# Swapping side chains on a minibinder for a DUF4276 protein

How do you grip a surface that is part greasy and part charged? This site on a bacterial DUF4276 domain-containing protein sets a proline and a methionine on a short helical stretch, with an arginine, lysines and an exposed strand nearby. A binder has to cover nonpolar atoms without stranding polar ones.

The target sequence: MKKGSYHYFVEGEDDAKVINILKTDLRLIIPGKVQIFNVMQEKITNPRLMSLKADTIVILVFDTDVGETTTLLDNIKILKKAPNVKDVFCITQVKKLEDELIRSCDIKQIKDLTGSRSNGDFKRDMLKDNAFAQKLKKHHFDFNIFWNSIDKNFCNVDNDAAKVKIK

The starting design, a 65-residue minibinder: HVNLTGFTPRQRRVFRRLRRLVRRQGGLSPAQLARNDQEIMDIARQYDDDDEDDDDDDDDDDDDQ

Predicted starting complex, target first:
Amino acid sequence: MKKGSYHYFVEGEDDAKVINILKTDLRLIIPGKVQIFNVMQEKITNPRLMSLKADTIVILVFDTDVGETTTLLDNIKILKKAPNVKDVFCITQVKKLEDELIRSCDIKQIKDLTGSRSNGDFKRDMLKDNAFAQKLKKHHFDFNIFWNSIDKNFCNVDNDAAKVKIK
Amino acid sequence: HVNLTGFTPRQRRVFRRLRRLVRRQGGLSPAQLARNDQEIMDIARQYDDDDEDDDDDDDDDDDDQ
């Protein structure tokens, strides 16, 4: 079996940074290519499908705070029909990345994770923070809690996070 | 014309390889080709020198031509 059979599509830069920390710094998820592509808002086109390696498992990471799922469901159908795609896993963030982090760390507000002046500054400060992995450790980030929530109002897909967790 | 200014050698290789694959399918209008080229650029721009998990051991750049 060849290396690189896993491909993560994530919504934004903040998601990509967290995924890369989980993958590389903390070694808590299966390694794979990480690309920013918002599967909740943009349909997958032929060039995007053809960029995937043979026998790829595609992992879609998205927030559940969005009410419209038509694009997501269409993209899952497209991916499952693609000859180079072995499987599609969905990871639901309930309701969004910040909520997953607050539940998983010993913090009361997301600004406390980075020492930001406001919650609104979190994304900017987190993206610039070269020590964000250490801040997760300092705040006792619990990966057993992270991505382990079910949004009952988001019923069209299951949460497959357990399939990519190593530890 | 596609402008690859600022692309690394790896990003350029990804672009060229993917463009070739997409164009082999045929049946695309000039407008479709232009839209595909733009998306292929966006895909290739997300490759960097640290992407060791990429399938870039293609021998295309070993051609003597």
């Amino acid at each position: 079996m060849k290396k690189g059979s896993y491909h993560y599509f994530v919504e934004g830069e903040d998601d990509a940074k967290v995924i890369n920390i989980l993958k590389t710094d903390l070694r808590l998820i299966i390694p794979g290519k990480v690309q920013i592509f918002n599967v909740m808002q943009e349909k997958i086109t032929n060039p995007r499908l053809m960029s995937l390696k043979a026998d790829t498992i595609v992992i879609l990471v998205f927030d559940t705070d969005v009410g419209e799922t038509t694009t997501l469901l269409d993209n899952i159908k497209i991916l499952k029909k693609a000859p180079n795609v072995k499987d599609v896993f969905c990871i639901t963030q309930v309701k969004k990345l910040e909520d997953e982090l607050i539940r998983s760390c010993d913090i009361k507000q997301i600004k406390d994770l980075t020492g930001s002046r406001s919650n609104g500054d979190f994304k900017r400060d987190m993206l610039k923070d070269n020590a964000f992995a250490q801040k997760l450790k300092k705040h006792h980030f619990d990966f057993n809690i992270f991505w382990n929530s079910i949004d009952k109002n988001f019923c069209n897909v299951d949460n497959d996070a357990a399939k990519v967790k190593i530890k | 014309h596609v402008n690859l200014t600022g692309f690394t050698p790896r990003q350029r290789r990804v672009f060229r390889r993917l463009r070739r694959l997409v164009r082999r399918q045929g049946g695309l209008s000039p407008a479709q080709l232009a839209r595909n080229d733009q998306e292929i650029m966006d895909i290739a721009r997300q490759y960097d020198d640290d992407d060791e998990d990429d399938d870039d051991d293609d021998d295309d750049d070993d051609d003597d031509q």

The binder has two helices and an acidic tail. Its first helix lies against the target's M50 and P47, its second runs past T45, P47 and R48 to the strand at Q35, and its tail reaches K33 and K53.

Every structure and outcome here is a model's prediction, untested by experiment. Each trial makes several swaps in the best design so far, so the effect of any single swap is an inference.

## V22L, Q46D, Y47D, D51S

Q: Imagine the starting design with V22L, Q46D, Y47D and D51S. How would its affinity compare?

A: Predicted affinity is far lower, and the variant has no reliable pose. In the original, V22 rests on the target's P47, Q46 hydrogen-bonds to the backbone of the target's I36, and Y47 and D51 meet the target's K33. Aspartate is shorter than glutamine and lacks its side-chain hydrogen-bond donor, while serine cannot replace D51's salt bridge.

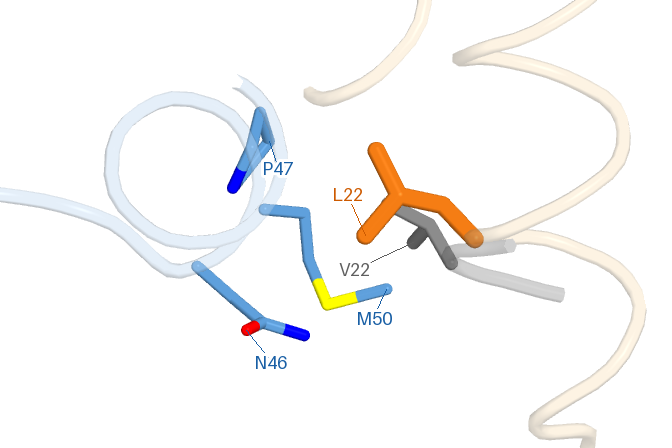
V22L beside target N46, P47 and M50, with the old side chain gray, the new one orange and target residues blue. These views use one predicted model apiece and draw its polar contacts as dashes; some don't hold up in repeat predictions, and the text doesn't count them.

## Q25P, N36W, E39L, D53E

Q: Do Q25P, N36W, E39L and D53E weaken or strengthen binding?

A: They weaken predicted binding sharply, leaving the binder's placement uncertain. Proline may disrupt the first helix, where Q25 hydrogen-bonds to the target's N46. Leucine can make neither E39's hydrogen bond to the target's T45 nor its salt bridge to R48.

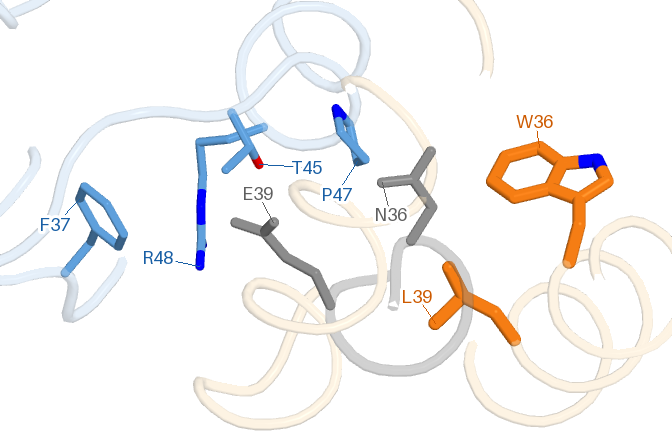
E39L and N36W near target T45, P47 and R48, with the variant laid onto the earlier pose.

## L18E, E39R, Y47F

Q: Would the L18E, E39R, Y47F variant outcompete the best design so far?

A: No, it is predicted to lose badly, with no dependable docking. L18E puts a charge where leucine covers the target's M50 and S51. E39R replaces the acidic partner of the target's R48 with another arginine, which plausibly repels it.

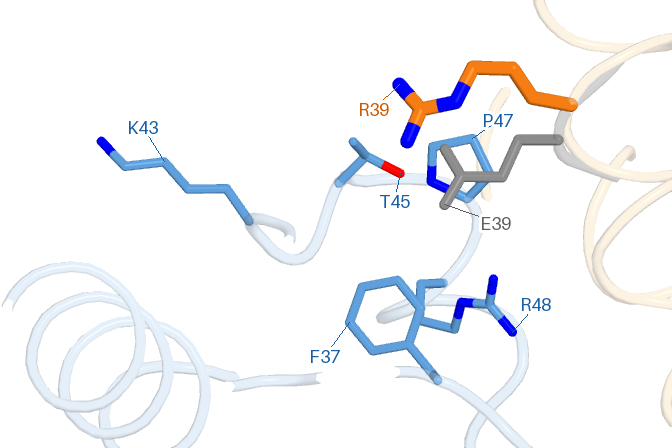
E39R near target T45, P47 and R48, with the variant laid onto the earlier pose.

## F7Y, N36D, D54P

Q: Do F7Y, N36D and D54P damage binding?

A: They don't; predicted binding improves. Position 7 stays off the interface, D36 rests on the target's P47 as asparagine did, and P54 grazes the target's S51 and K53. The binder's unchanged D42 gains a salt bridge to the target's R48. Proline may also steady the tail, though no swap can be singled out. All three carry forward in the new best design so far.

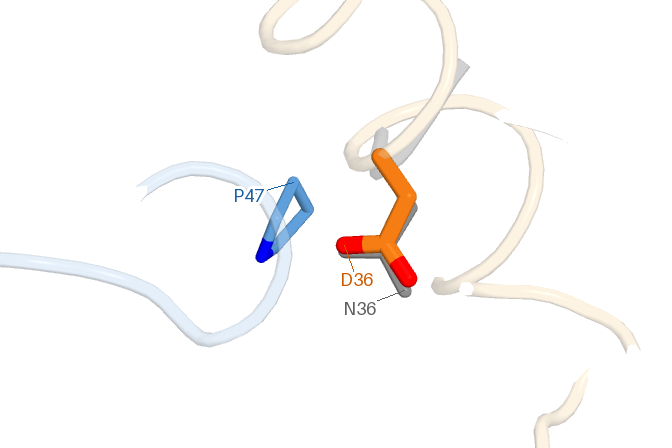
N36D beside target P47.

## L21I, D36M, E39W, I43W

Q: Would the L21I, D36M, E39W, I43W variant bind less well than the best design so far?

A: Yes, much less well in the prediction, which settles on no clear pose. I43, on the second helix, fits against the target's P47, R48 and S51, and tryptophan may be too bulky there. E39W also removes the acid that engages the target's T45 and R48.

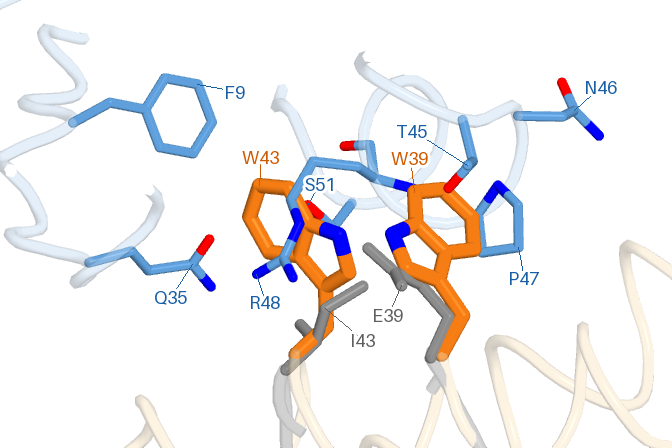
E39W and I43W near target T45, P47, R48 and S51, with the variant laid onto the earlier pose.

## E39Y, I43W, Y47D, E52A

Q: Is the E39Y, I43W, Y47D, E52A variant going to bind worse?

A: Yes, far worse as modelled, and its pose can't be trusted. Large rings again replace the acid and isoleucine on the second helix. Further along, the binder gives up the tyrosine lying against the target's K33 and the glutamate paired with K53.

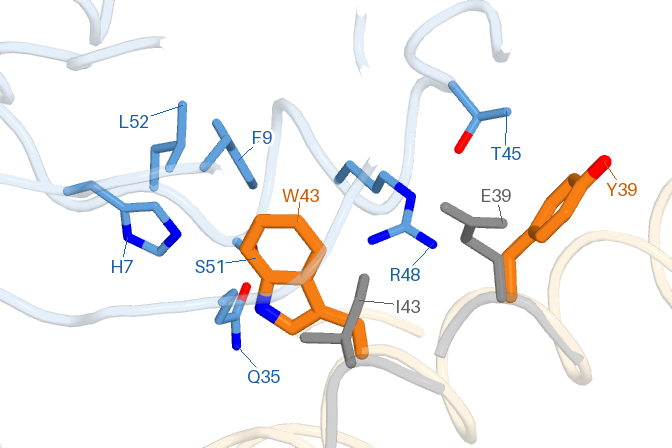
I43W and E39Y with target Q35, T45, R48 and S51.

## R10F, L21R, L33N

Q: Picture a version differing only by R10F, L21R and L33N. How would its affinity compare?

A: Predicted affinity is roughly unchanged. Binder positions 10 and 33 make no lasting target contact before or after. R21 lies against the target's M50, which leucine only brushed, but the set brings no net gain and is not kept.

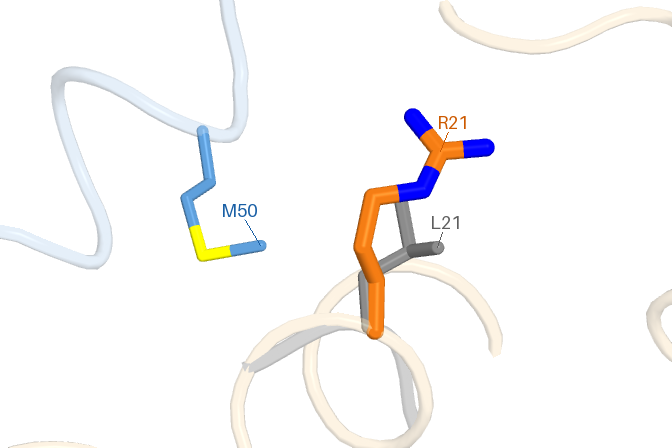
L21R beside target M50.

## L18N, L21M, E39W, D53Y

Q: Do L18N, L21M, E39W and D53Y weaken or strengthen binding?

A: They greatly weaken computed binding. The binder shifts, and W39 lies against the target's F9, Q35, F37 and R48. Meanwhile the binder's I40 and I43 leave the target's P47, N18 misses M50, and D42 loses its salt bridge to R48. The tryptophan's new contacts apparently cannot make up for the original fit.

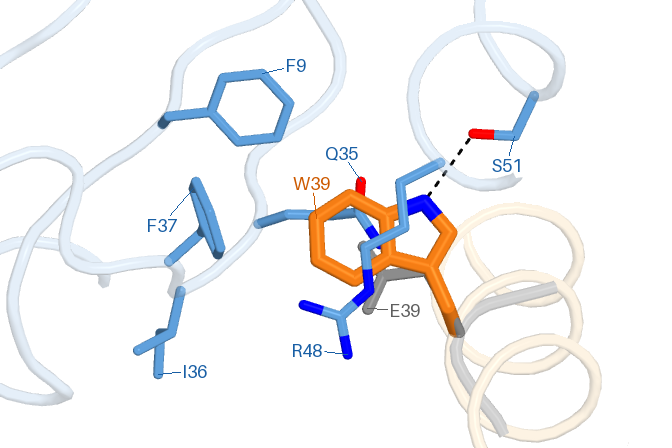
E39W near target F9, Q35, F37 and R48, with the old binder laid onto the new pose.

## V22L, D36L, D42I, Q46M

Q: Would the V22L, D36L, D42I, Q46M variant outcompete the best design so far?

A: No, it is expected to fall far behind, and no convincing pose emerges. Three polar side chains turn greasy. Isoleucine cannot form D42's salt bridge with the target's R48, and methionine cannot copy Q46's hydrogen bond to the backbone of the target's I36.

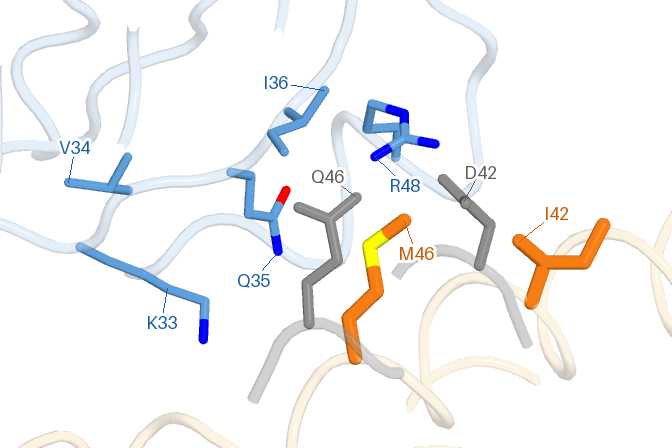
Q46M and D42I with target K33, Q35, I36 and R48.

## E39D, I43T, Y47N, E52M

Q: Do E39D, I43T, Y47N and E52M damage binding?

A: They do; predicted binding suffers heavily, and the docking is unresolved. Position 39 stays acidic, but threonine offers the target's P47 less nonpolar surface than isoleucine. Y47N removes the ring beside the target's K33, and E52M removes a charge partner for K53.

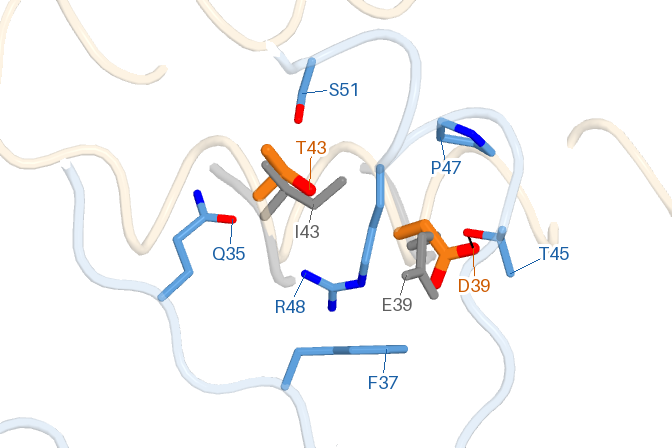
E39D and I43T with target T45, P47, R48 and S51.

## Q25F, D51Y, P54N

Q: Would the Q25F, D51Y, P54N variant bind less well than the best design so far?

A: Yes, it is predicted to bind less well. F25 still touches the target's M50, but Y51 loses the aspartate's salt bridge to the target's K33. The pose shifts, and the backbone of the binder's D53 lets go of the target's K53. A looser tail is a plausible cause.

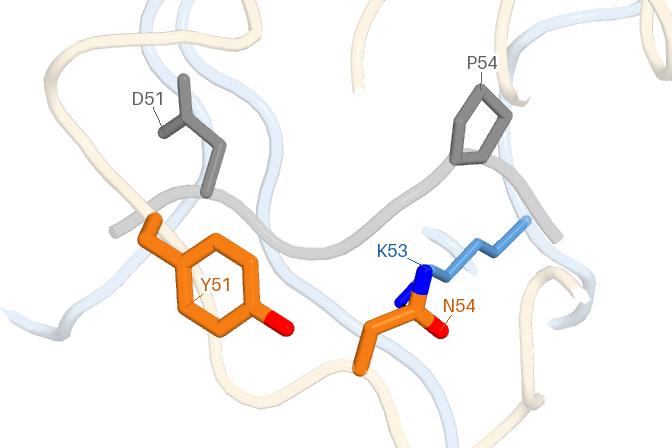
P54N and D51Y near target K53, with the old binder laid onto the new pose.

## L33R, D36N, P54D

Q: Is the L33R, D36N, P54D variant going to bind worse?

A: Yes, much worse by prediction, with no well-defined pose. Two swaps restore starting residues, next to the target's P47 and K53. The third adds a positive charge at a position with no steady target contact. The contacts don't explain so large a drop.

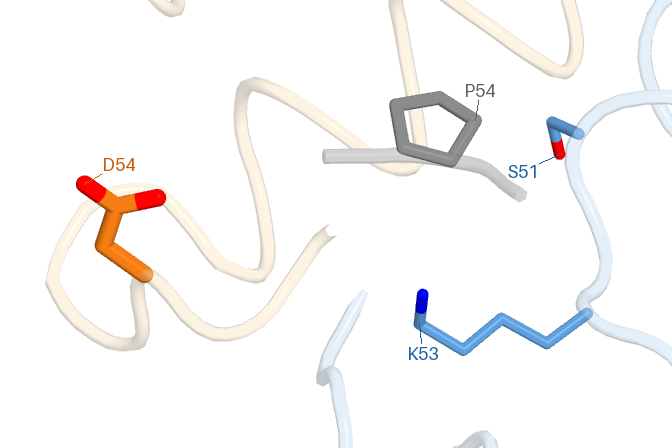
P54D near target S51 and K53, with the variant laid onto the earlier pose.

## Q25M, D36W, E39T, I40M

Q: Imagine a version with Q25M, D36W, E39T and I40M. How would its affinity compare?

A: Computed affinity is far lower. W36 spreads over the target's T45, N46 and P47, M25 touches N46 and M50, and M40 stays on P47. However, T39 loses both the hydrogen bond to the target's T45 and the salt bridge to R48. Extra packing seems a poor substitute for those polar links.

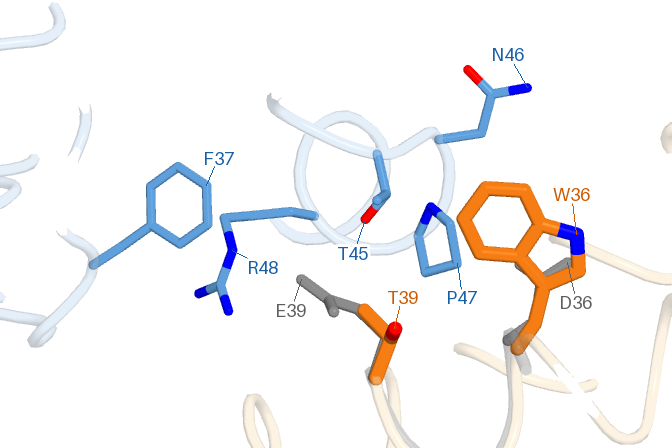
E39T and D36W with target T45, N46, P47 and R48.

## L21R, L28Q, E39D, D48S

Q: Do L21R, L28Q, E39D and D48S weaken or strengthen binding?

A: They strengthen predicted binding. R21 now hydrogen-bonds to the backbone of the target's M50. The shorter D39 keeps the hydrogen bond to the target's T45 and nestles against T45 and P47. It gives up the salt bridge to the target's R48, which the binder's D42 still serves. Positions 28 and 48 stay off the interface.

L21R and E39D each appeared earlier in sets that brought no gain, so neither earns sole credit. All four swaps carry forward in the new best design so far.

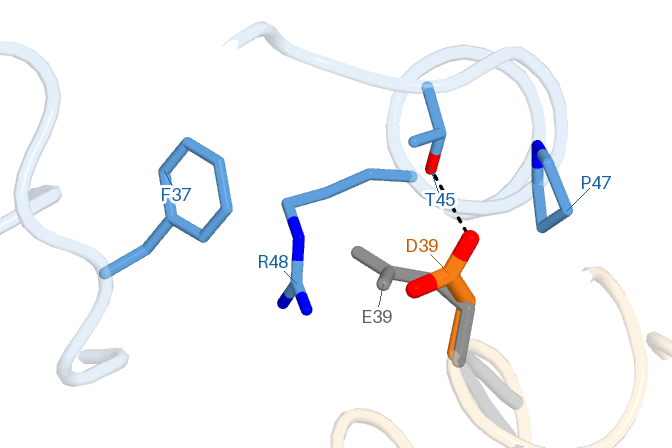
E39D with target F37, T45, P47 and R48.

## R21K, D42E, I43A

Q: Would the R21K, D42E, I43A variant outcompete the best design so far?

A: No, it is predicted to lose by a wide margin. K21 keeps the hydrogen bond to the target's M50, and E42 keeps the salt bridge to R48. Alanine, however, no longer reaches the target's P47 or S51, making I43A the likeliest cause.

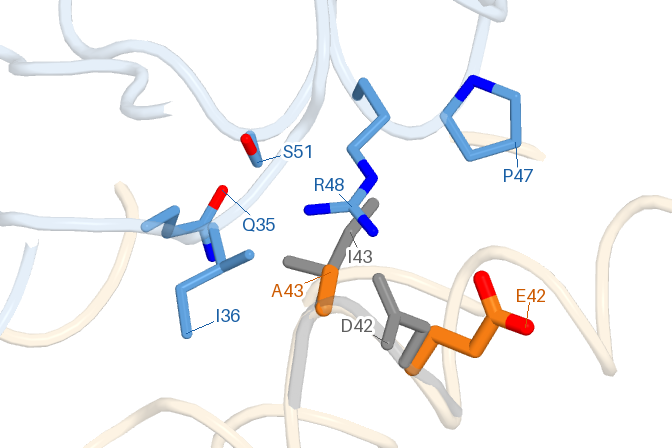
I43A and D42E with target Q35, P47, R48 and S51.

## Q25M, D39S, D42N, Y47F

Q: Do Q25M, D39S, D42N and Y47F damage binding?

A: They do; modelled binding suffers severely. M25 loses the hydrogen bond to the target's N46, S39 loses the one to T45, and N42 reduces the R48 salt bridge to a hydrogen bond. The binder's I43 also loses its backbone bond to the target's Q35. F47 still lies against the target's K33, so the polar losses look like the larger problem.

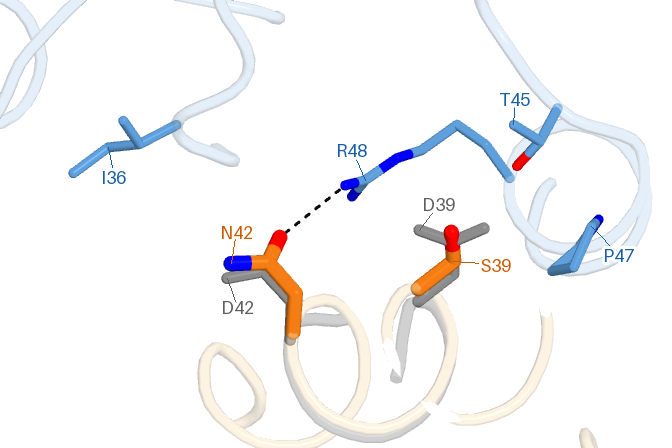
D39S and D42N with target T45, P47 and R48.

## Y7F, D39E, E52D

Q: Would the Y7F, D39E, E52D variant bind less well than the best design so far?

A: Yes, less well according to the prediction. F7 stays off the interface, and E39 regains its salt bridge to the target's R48. But the shorter D52 loses its own with the target's K53, and the binder's D53 and D55 lose hydrogen bonds to the target's K53 and A54. The tail's slackened grip may outweigh the gain.

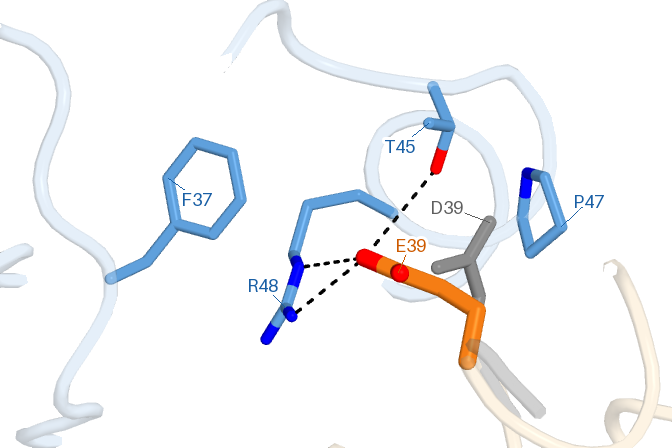
D39E with target F37, T45, P47 and R48.

## What this target wants

The best design overall carries F7Y, L21R, L28Q, N36D, E39D, D48S and D54P. It has a confidently modelled interface and is predicted to bind far better than the start.

Its sequence: HVNLTGYTPRQRRVFRRLRRRVRRQGGQSPAQLARDDQDIMDIARQYSDDDEDPDDDDDDDDDDQ

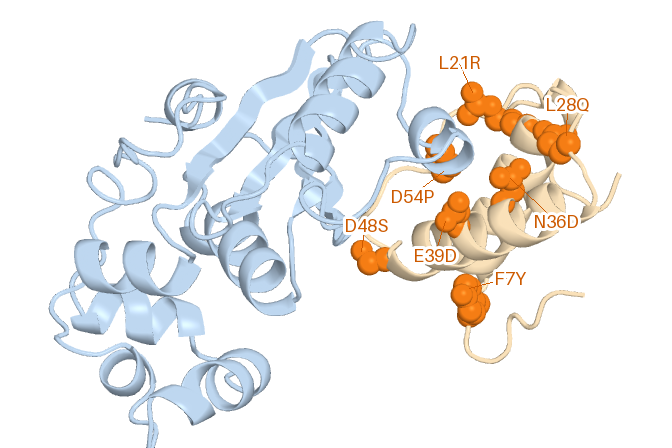
The final complex, with the target pale blue, the binder pale orange and side chains that differ from the start as orange spheres.

The predictions favor a core of medium-sized nonpolar side chains: the binder's L18, V22, I40 and I43, covering the target's P47, M50 and S51. Every set that replaced I43, with something larger or smaller, fared far worse.

Around that core they favor specific polar partners. Binder position 39 suits an acid, aspartate in the best design, that hydrogen-bonds to the target's T45, while D42 pairs with R48. The binder's Q46 bonds to the target's strand at I36, Q25 to N46, and R21 to the backbone of M50. Further along, the binder's Y47 and D51 hold the target's K33, and E52 reaches K53.

The predictions argue against bulky rings at binder positions 39 and 43, polar replacements for L18, and stripping or shortening the tail acids that pair with lysines. Because swaps came in groups, these are patterns rather than isolated effects, but trading the polar links for more greasy surface was consistently disfavored.